# A nanobody against a Streptomyces Ig-like domain-containing protein

Target sequence: MLTAARTGTKGAAAAVLAAGLLLSPGFTSSARAADSAPCTPDRNYPGTFLCRIWGSNVNLRSAPDPHAPVSATSPAGGVLRVQCQVRGGRATYGDYWHTWWVKTPAVGMAKSAYMSEIFLVGGGNDEPDSGLPNC

Starting nanobody, numbered sequentially along the chain: QVQLQESGGGLVQAGGSLRLSCAASGSNFSIYTNGWYRQAPGKQRELLASIYGFGGTEYADSVKDRFTISRDNAKNTVYLQINSLKPEDTAVYYCNSKPPKYTSSDYDYWGQGTQVTVSS

Co-folded model of the target and the binder:
Amino acid sequence: MLTAARTGTKGAAAAVLAAGLLLSPGFTSSARAADSAPCTPDRNYPGTFLCRIWGSNVNLRSAPDPHAPVSATSPAGGVLRVQCQVRGGRATYGDYWHTWWVKTPAVGMAKSAYMSEIFLVGGGNDEPDSGLPNC
Amino acid sequence: QVQLQESGGGLVQAGGSLRLSCAASGSNFSIYTNGWYRQAPGKQRELLASIYGFGGTEYADSVKDRFTISRDNAKNTVYLQINSLKPEDTAVYYCNSKPPKYTSSDYDYWGQGTQVTVSS
């Protein structure tokens, strides 16, 4: 439910009138800043979280800084397993910007890596993800 | 600004199929998250399926074996294939479009809805 996010009723009245129904999208939207896609606990790997990301082959970096070397890219399927979030260098992408970064867990020989929270679905500029602990 | 228009609804017999379309106008449709929802009279709107900017999908458990969301970025159109329709699928079906992040001027966008009626 998106009541803490922007909840629009644009155009809803017209659709309701055509259907003979006075309900419109968003009236029940008791919505949310943690709205559409906060990271959620991964039941299969306790202590980690699954985060929905947008874009493909998003850079994962060796440190939480946009100038740090790229060490990996996001996995196929649009879900990134994450351990925690931390403030770091400011990243920008068009009108989007963030100082928060997610940290991936170390798995086997793979080291933790960092992705800008620009690429988490949902939230606004520089809003930390409501589902993640701080590192 | 994004405007959305659903189509493809109608009257169908139980067991039948429909393909709903949601045409978008505006820019940058390919990075948005699109969802299909439905709302029956007197009930809360229910999320059925989502497709993210790179094409990942998620479904409500109630429909995941019968419904398929897809998107054609070249045509700025999102589809919902709805198979094995049951009378309880009768509802107004809405598409929406959410930006990947919210700036002060960003909004969720909703279409006007398309009626699906499933007769027994």

All structures and outcomes here are computed predictions, and none is a laboratory measurement.

## The CDR2 and CDR3 loops

Trial 1 gives the binder leucine in place of Phe54 in CDR2 and phenylalanine in place of Lys101 in CDR3, and scores below the starting parent sequence. In the parent, Phe54 lies against target Ile53 through Ser56, Gly77 and Gly78, while Lys101 hydrogen-bonds to the target backbone at Glu117, Leu120 and Gly122. The variant cannot be placed reliably. A phenyl ring cannot donate those bonds, a plausible cost, though leucine may also contribute.

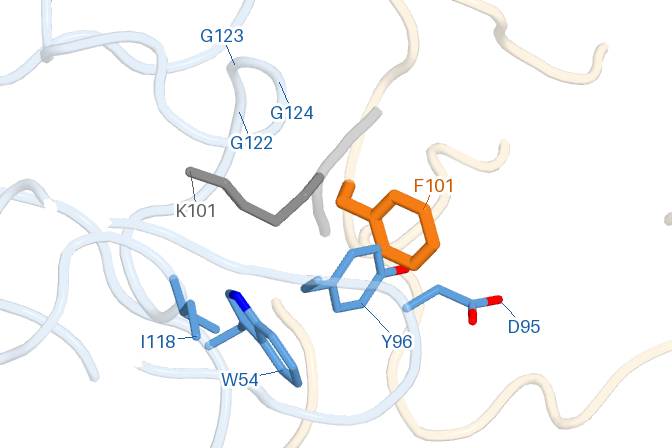
Phenylalanine in place of Lys101, overlaid on the parent's pose near target Tyr96, Ile118 and Gly122, with the old side chain gray, the new one orange and target residues blue. Throughout, dashed lines are the polar contacts of just the one model drawn; a bond that most other predictions lack is treated as absent in the text.

Trial 2 puts tryptophan in place of Phe54 and glutamine in place of CDR3's Asp106. The result is expected to be a weaker binder than the parent sequence. Asp106 only grazes target Arg6 and Tyr96, so crowding by the larger ring at 54 seems the likelier cause, but no dependable complex emerges to check this.

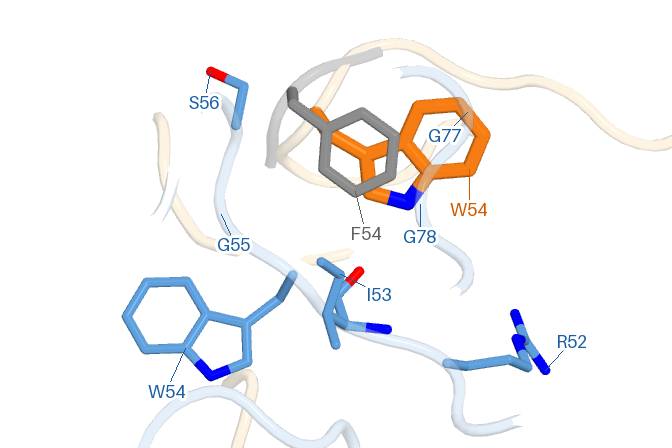
Tryptophan in place of Phe54, near target Trp54, Gly55 and Gly77.

Trial 3, with aspartate in place of Glu58 in CDR2 and tyrosine in place of Asp108 in CDR3, scores above the parent sequence. The shorter Asp58 keeps the salt bridge to target Arg52 but gives up packing against it. Tyr108 rests on target Ala31, where Asp108 has no consistent partner. The binder shifts, and Lys101 stops packing against target Gly122. Either mutation could supply the gain, and both carry forward.

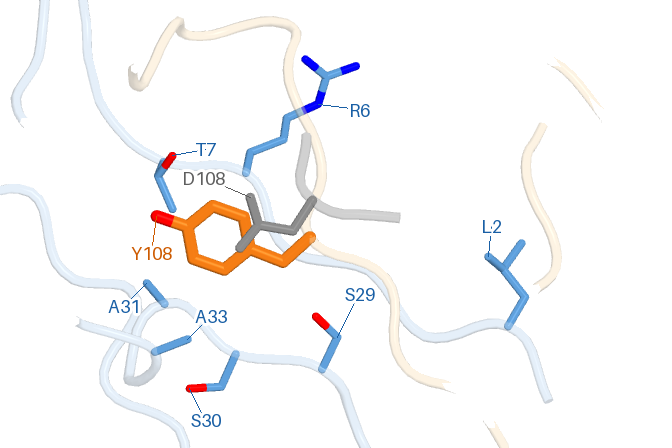
Tyrosine in place of Asp108, near target Arg6, Ser30 and Ala31.

## Binder positions 52 and 53

Trial 4 introduces serine in place of Tyr52 and alanine in place of Gly53, both in CDR2. It scores far below the parent sequence. Tyr52 normally sits against target Arg52 and Val121, and Gly53 shares a backbone hydrogen bond with target Gly55. The variant's placement is uncertain. Serine probably covers too little of the ring's surface, and even a methyl group at 53 may hinder the close backbone approach.

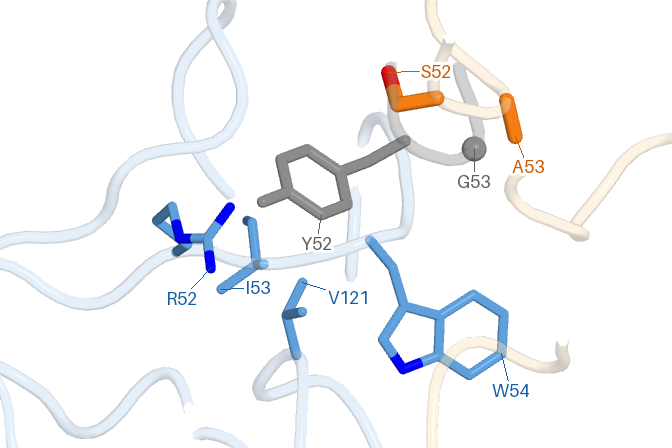
Serine in place of Tyr52 and alanine in place of Gly53, near target Arg52, Trp54 and Val121.

Trial 5 uses arginine in place of Tyr52 and tyrosine in place of Gly53, and is expected to be a much weaker binder than the parent sequence. The same contacts are at stake, and again no clear binding mode appears. Arginine may repel target Arg52, while tyrosine may not fit in the space glycine occupies.

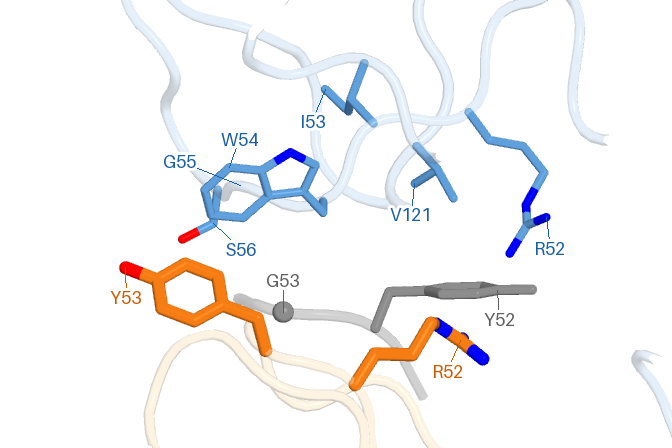
Arginine in place of Tyr52 and tyrosine in place of Gly53, near target Arg52, Gly55 and Val121.

## CDR3, the CDR2 turn and CDR1

Trial 6 places glutamine in place of Tyr102 and lysine in place of Tyr109, both in CDR3. It scores about level with the parent sequence, which is retained. The binder shifts, and the rings' packing disappears, Tyr102's against target Gly123 and Tyr109's against target Leu2. Gln102 keeps the backbone hydrogen bond to target Gly123, which needs no particular side chain. Neither ring seems essential here.

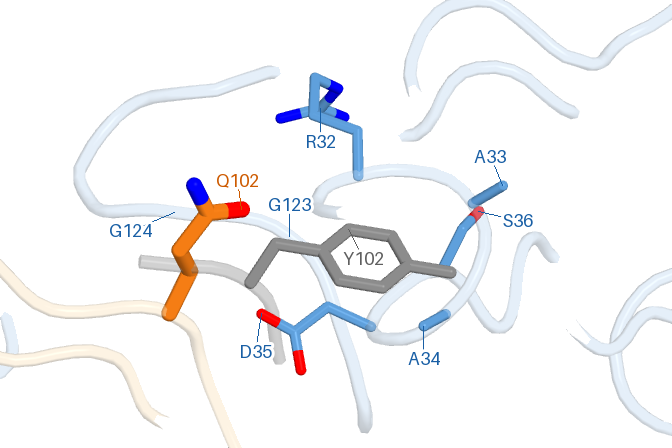
Glutamine in place of Tyr102, near target Asp35 and Gly123.

Trial 7 has glutamate in place of Phe54 and aspartate in place of Tyr108, and is expected to be a stronger binder than the parent sequence. Phe54 contacts target Trp54, Gly55 and Ser56. In a shifted pose, Glu54 lies against target Trp54, Gly55 and Gly78, adding a backbone hydrogen bond with that tryptophan and a salt bridge to target Arg52. The restored Asp108 trades packing on target Ala31 for a faint touch on target Ala5. The polar bonds plausibly explain the gain, though neither mutation is tested alone. Both carry forward.

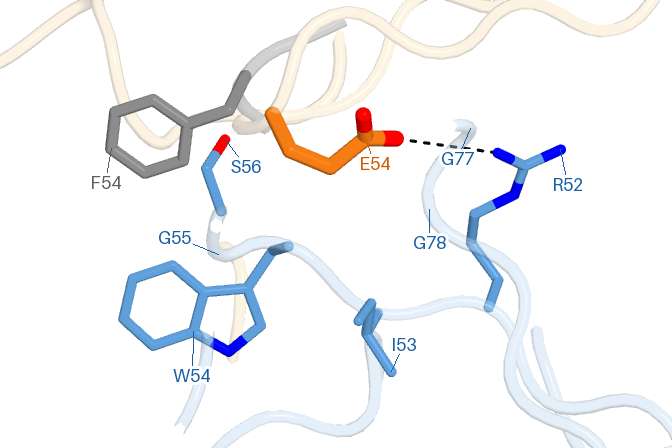
Glutamate in place of Phe54, near target Arg52, Trp54, Gly55 and Gly78.

Trial 8 pairs leucine in place of CDR1's Thr33 with tryptophan in place of CDR3's Tyr107, and scores below the parent sequence. Leu33 presses against target Val121, which threonine only brushes. Trp107 reaches target Arg6 and Gly8, whereas tyrosine has no lasting contact. However, the binder moves and Glu54 loses its packing against target Trp54, so the added bulk may come at the expense of CDR2's fit.

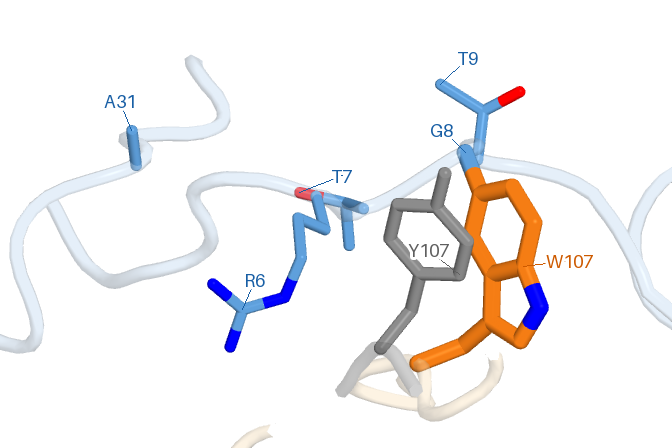
Tryptophan in place of Tyr107, near target Arg6 and Gly8.

Trial 9 brings asparagine in place of Glu54 and phenylalanine in place of Gly56, both in CDR2. A weaker binder than the parent sequence is expected. As the pose shifts, Asn54 loses the salt bridge to target Arg52 and contact with target Gly78, but gains hydrogen bonds to the target backbone at Ile53 and Gly55. Phe56 leans on target Gly77, which glycine scarcely reaches. The lost charge pair or the loss of glycine's flexibility could be responsible.

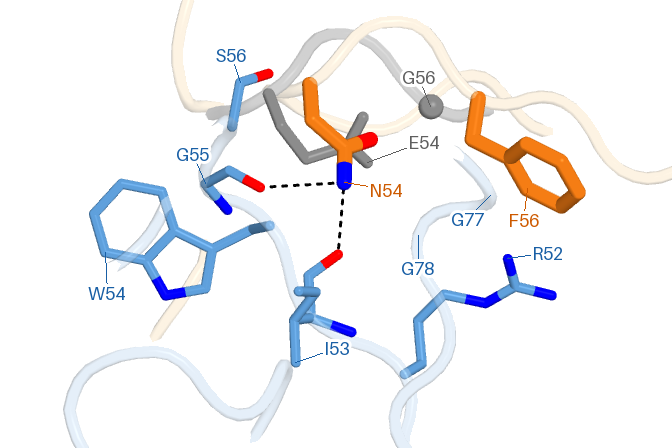
Asparagine in place of Glu54 and phenylalanine in place of Gly56, near target Ile53, Gly55 and Gly77.

Trial 10, with leucine in place of Gly56 and phenylalanine in place of Tyr107, scores far below the parent sequence. Gly56 only skims target Arg52 and Gly77, Tyr107 has no regular partner, and the variant has no trustworthy placement, so contacts do not explain the drop. With trial 9, it suggests that the turn may need glycine's backbone freedom.

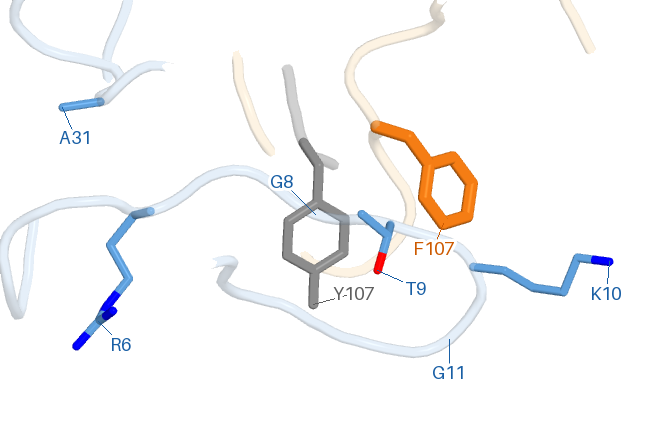
Phenylalanine in place of Tyr107, near target Arg6, Gly8 and Ala31.

Trial 11 puts tryptophan in place of CDR1's Ile31 and isoleucine in place of Tyr107. It is expected to be a far weaker binder than the parent sequence. Ile31 makes a hydrophobic contact with target Trp54, and a bulky indole may not fit there. The variant's position is unresolved, however, and every variant replacing Tyr107 has lost ground, so that mutation may matter despite the tyrosine's lack of steady contact.

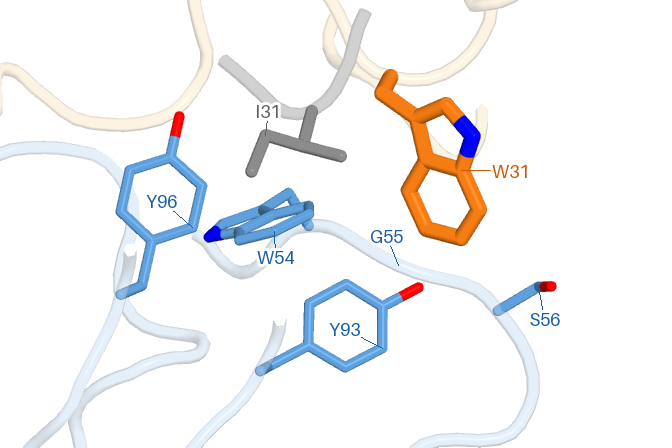
Tryptophan in place of Ile31, near target Trp54 and Tyr96.

Trial 12 combines asparagine in place of Glu54 with arginine in place of Asp106, and scores above the parent sequence. The pose shifts, and Asn54 again exchanges the salt bridge for hydrogen bonds to the backbone of target Ile53 and Gly55. It keeps the backbone bond to target Trp54 and packing against target Trp54 and Gly55. Neither residue at 106 holds a target contact. Because Asn54 behaves as in trial 9, the difference points to a cost from Phe56, an indirect benefit from Arg106, or both. Asn54 and Arg106 carry forward.

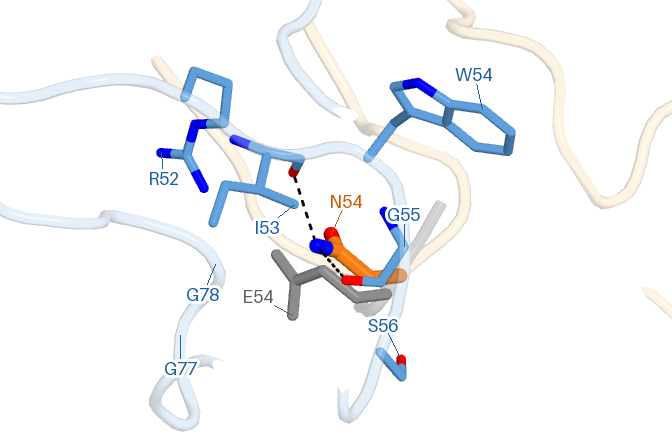
Asparagine in place of Glu54, near target Ile53, Trp54 and Gly55.

## Around binder Tyr52 and along CDR3

Trial 13 has histidine in place of Thr33 and aspartate in place of Tyr52, and scores far below the parent sequence. Thr33 has no consistent contact in this parent, while Tyr52 lies across target Arg52 and Val121. The variant yields no reliable complex. Aspartate could in principle pair with the arginine but probably cannot replace the ring's packing, and histidine may add crowding.

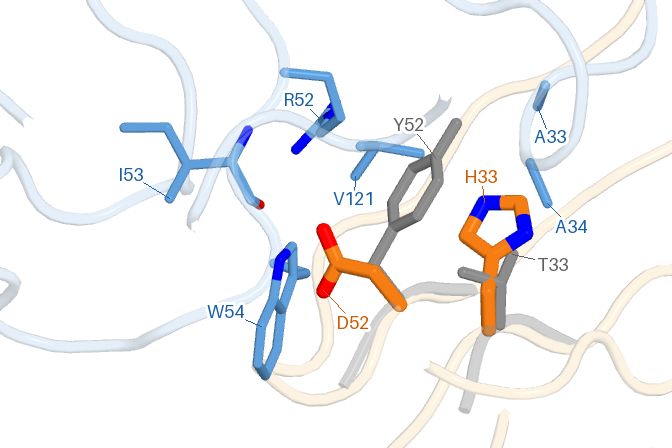
Histidine in place of Thr33 and aspartate in place of Tyr52, overlaid on the parent's pose near target Arg52 and Val121.

Trial 14 introduces asparagine in place of Ser104 and threonine in place of Asp108, both in CDR3. It is expected to bind about as well as the parent sequence, which stays. Position 104 has no steady partner either way. Thr108 removes a negative charge near target Asp35 without making a contact, but the binder shifts and Thr103 loses its packing on target Asp95. These effects may cancel.

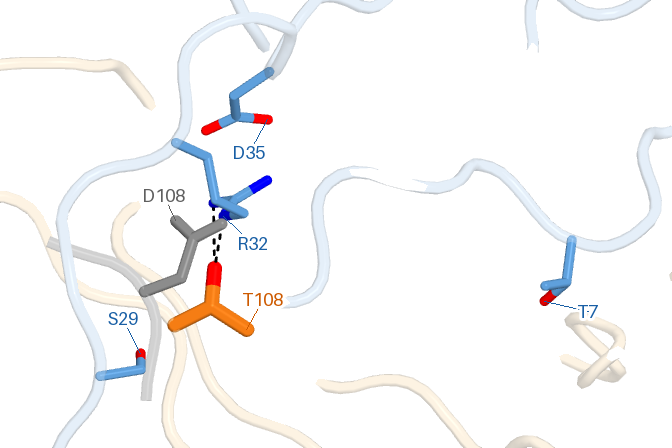
Threonine in place of Asp108, near target Arg32 and Asp35.

Trial 15 uses phenylalanine in place of Tyr52 and glutamine in place of CDR3's Lys98. A much weaker binder than the parent sequence is expected. Lys98 lies against target Asp35 and forms a salt bridge that neutral glutamine cannot make. Phenylalanine keeps a ring for target Arg52 and Val121 but lacks the hydroxyl. The variant cannot be positioned with confidence, and either loss could matter.

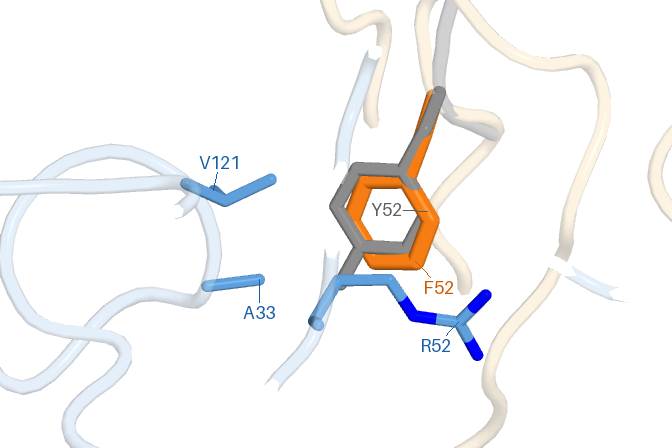
Phenylalanine in place of Tyr52, overlaid on the parent's pose near target Arg52 and Val121.

Trial 16, with threonine in place of Pro99 and arginine in place of Tyr109 in CDR3, scores far below the parent sequence. Pro99 only brushes target Tyr96, as Tyr109 does target Ala4, and the variant's binding mode is unclear, so direct contacts explain little. Proline's rigidity may hold the neighboring Lys98, Pro100 and Lys101 in position.

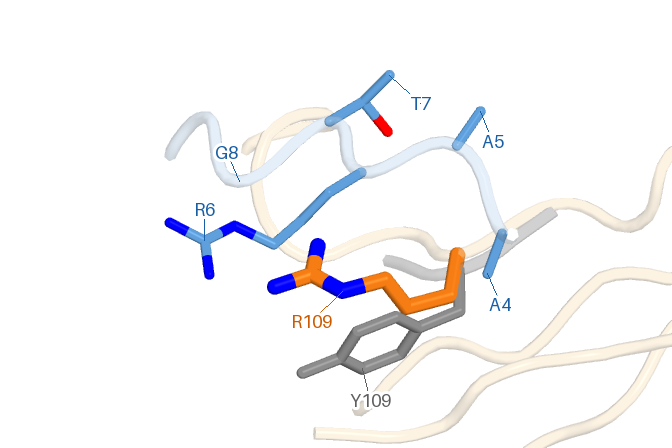
Arginine in place of Tyr109, near target Ala4, Ala5 and Arg6.

## The whole interface

The best design comes from trial 12: QVQLQESGGGLVQAGGSLRLSCAASGSNFSIYTNGWYRQAPGKQRELLASIYGNGGTDYADSVKDRFTISRDNAKNTVYLQINSLKPEDTAVYYCNSKPPKYTSSRYDYWGQGTQVTVSS

It differs from the start by asparagine in place of Phe54, aspartate in place of Glu58 and arginine in place of Asp106. It is expected to be a far stronger binder than the starting nanobody, with moderate confidence in its predicted interface.

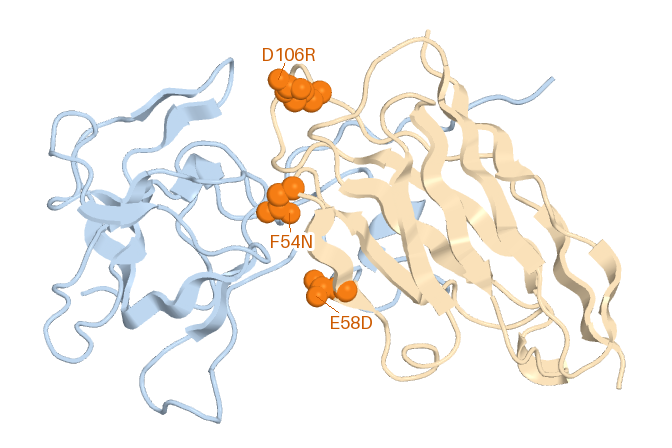
The final complex, with the target pale blue, the binder pale orange and the side chains that differ from the start as orange spheres.

In CDR2, the predictions favor tyrosine at 52 against target Arg52 and Val121, an acid at 58 to pair with that arginine, and a polar side chain such as asparagine at 54 along the target backbone from Ile53 to Gly55. In CDR1, they favor keeping the compact, hydrophobic Ile31 against target Trp54.

In CDR3, the favored arrangement has Lys98 paired with target Asp35, Pro100 against target Trp54 and Tyr96, Lys101 bonding to the target backbone at Glu117, Leu120 and Gly122, and Thr103 against target Asp95 and Tyr96. Position 102 bonds to target Gly123 through its backbone and, like 104 and 108, tolerates some change.

The predictions disfavor variants that replace Tyr52, Gly53, Gly56, Pro99, Tyr107 or either interface lysine, or that add bulk at 31 or 33. Because the mutations come in pairs, each of these cautions is an inference. Extra packing at the edges does not by itself improve a design, and preserving the close fit of CDR2 appears to count for more.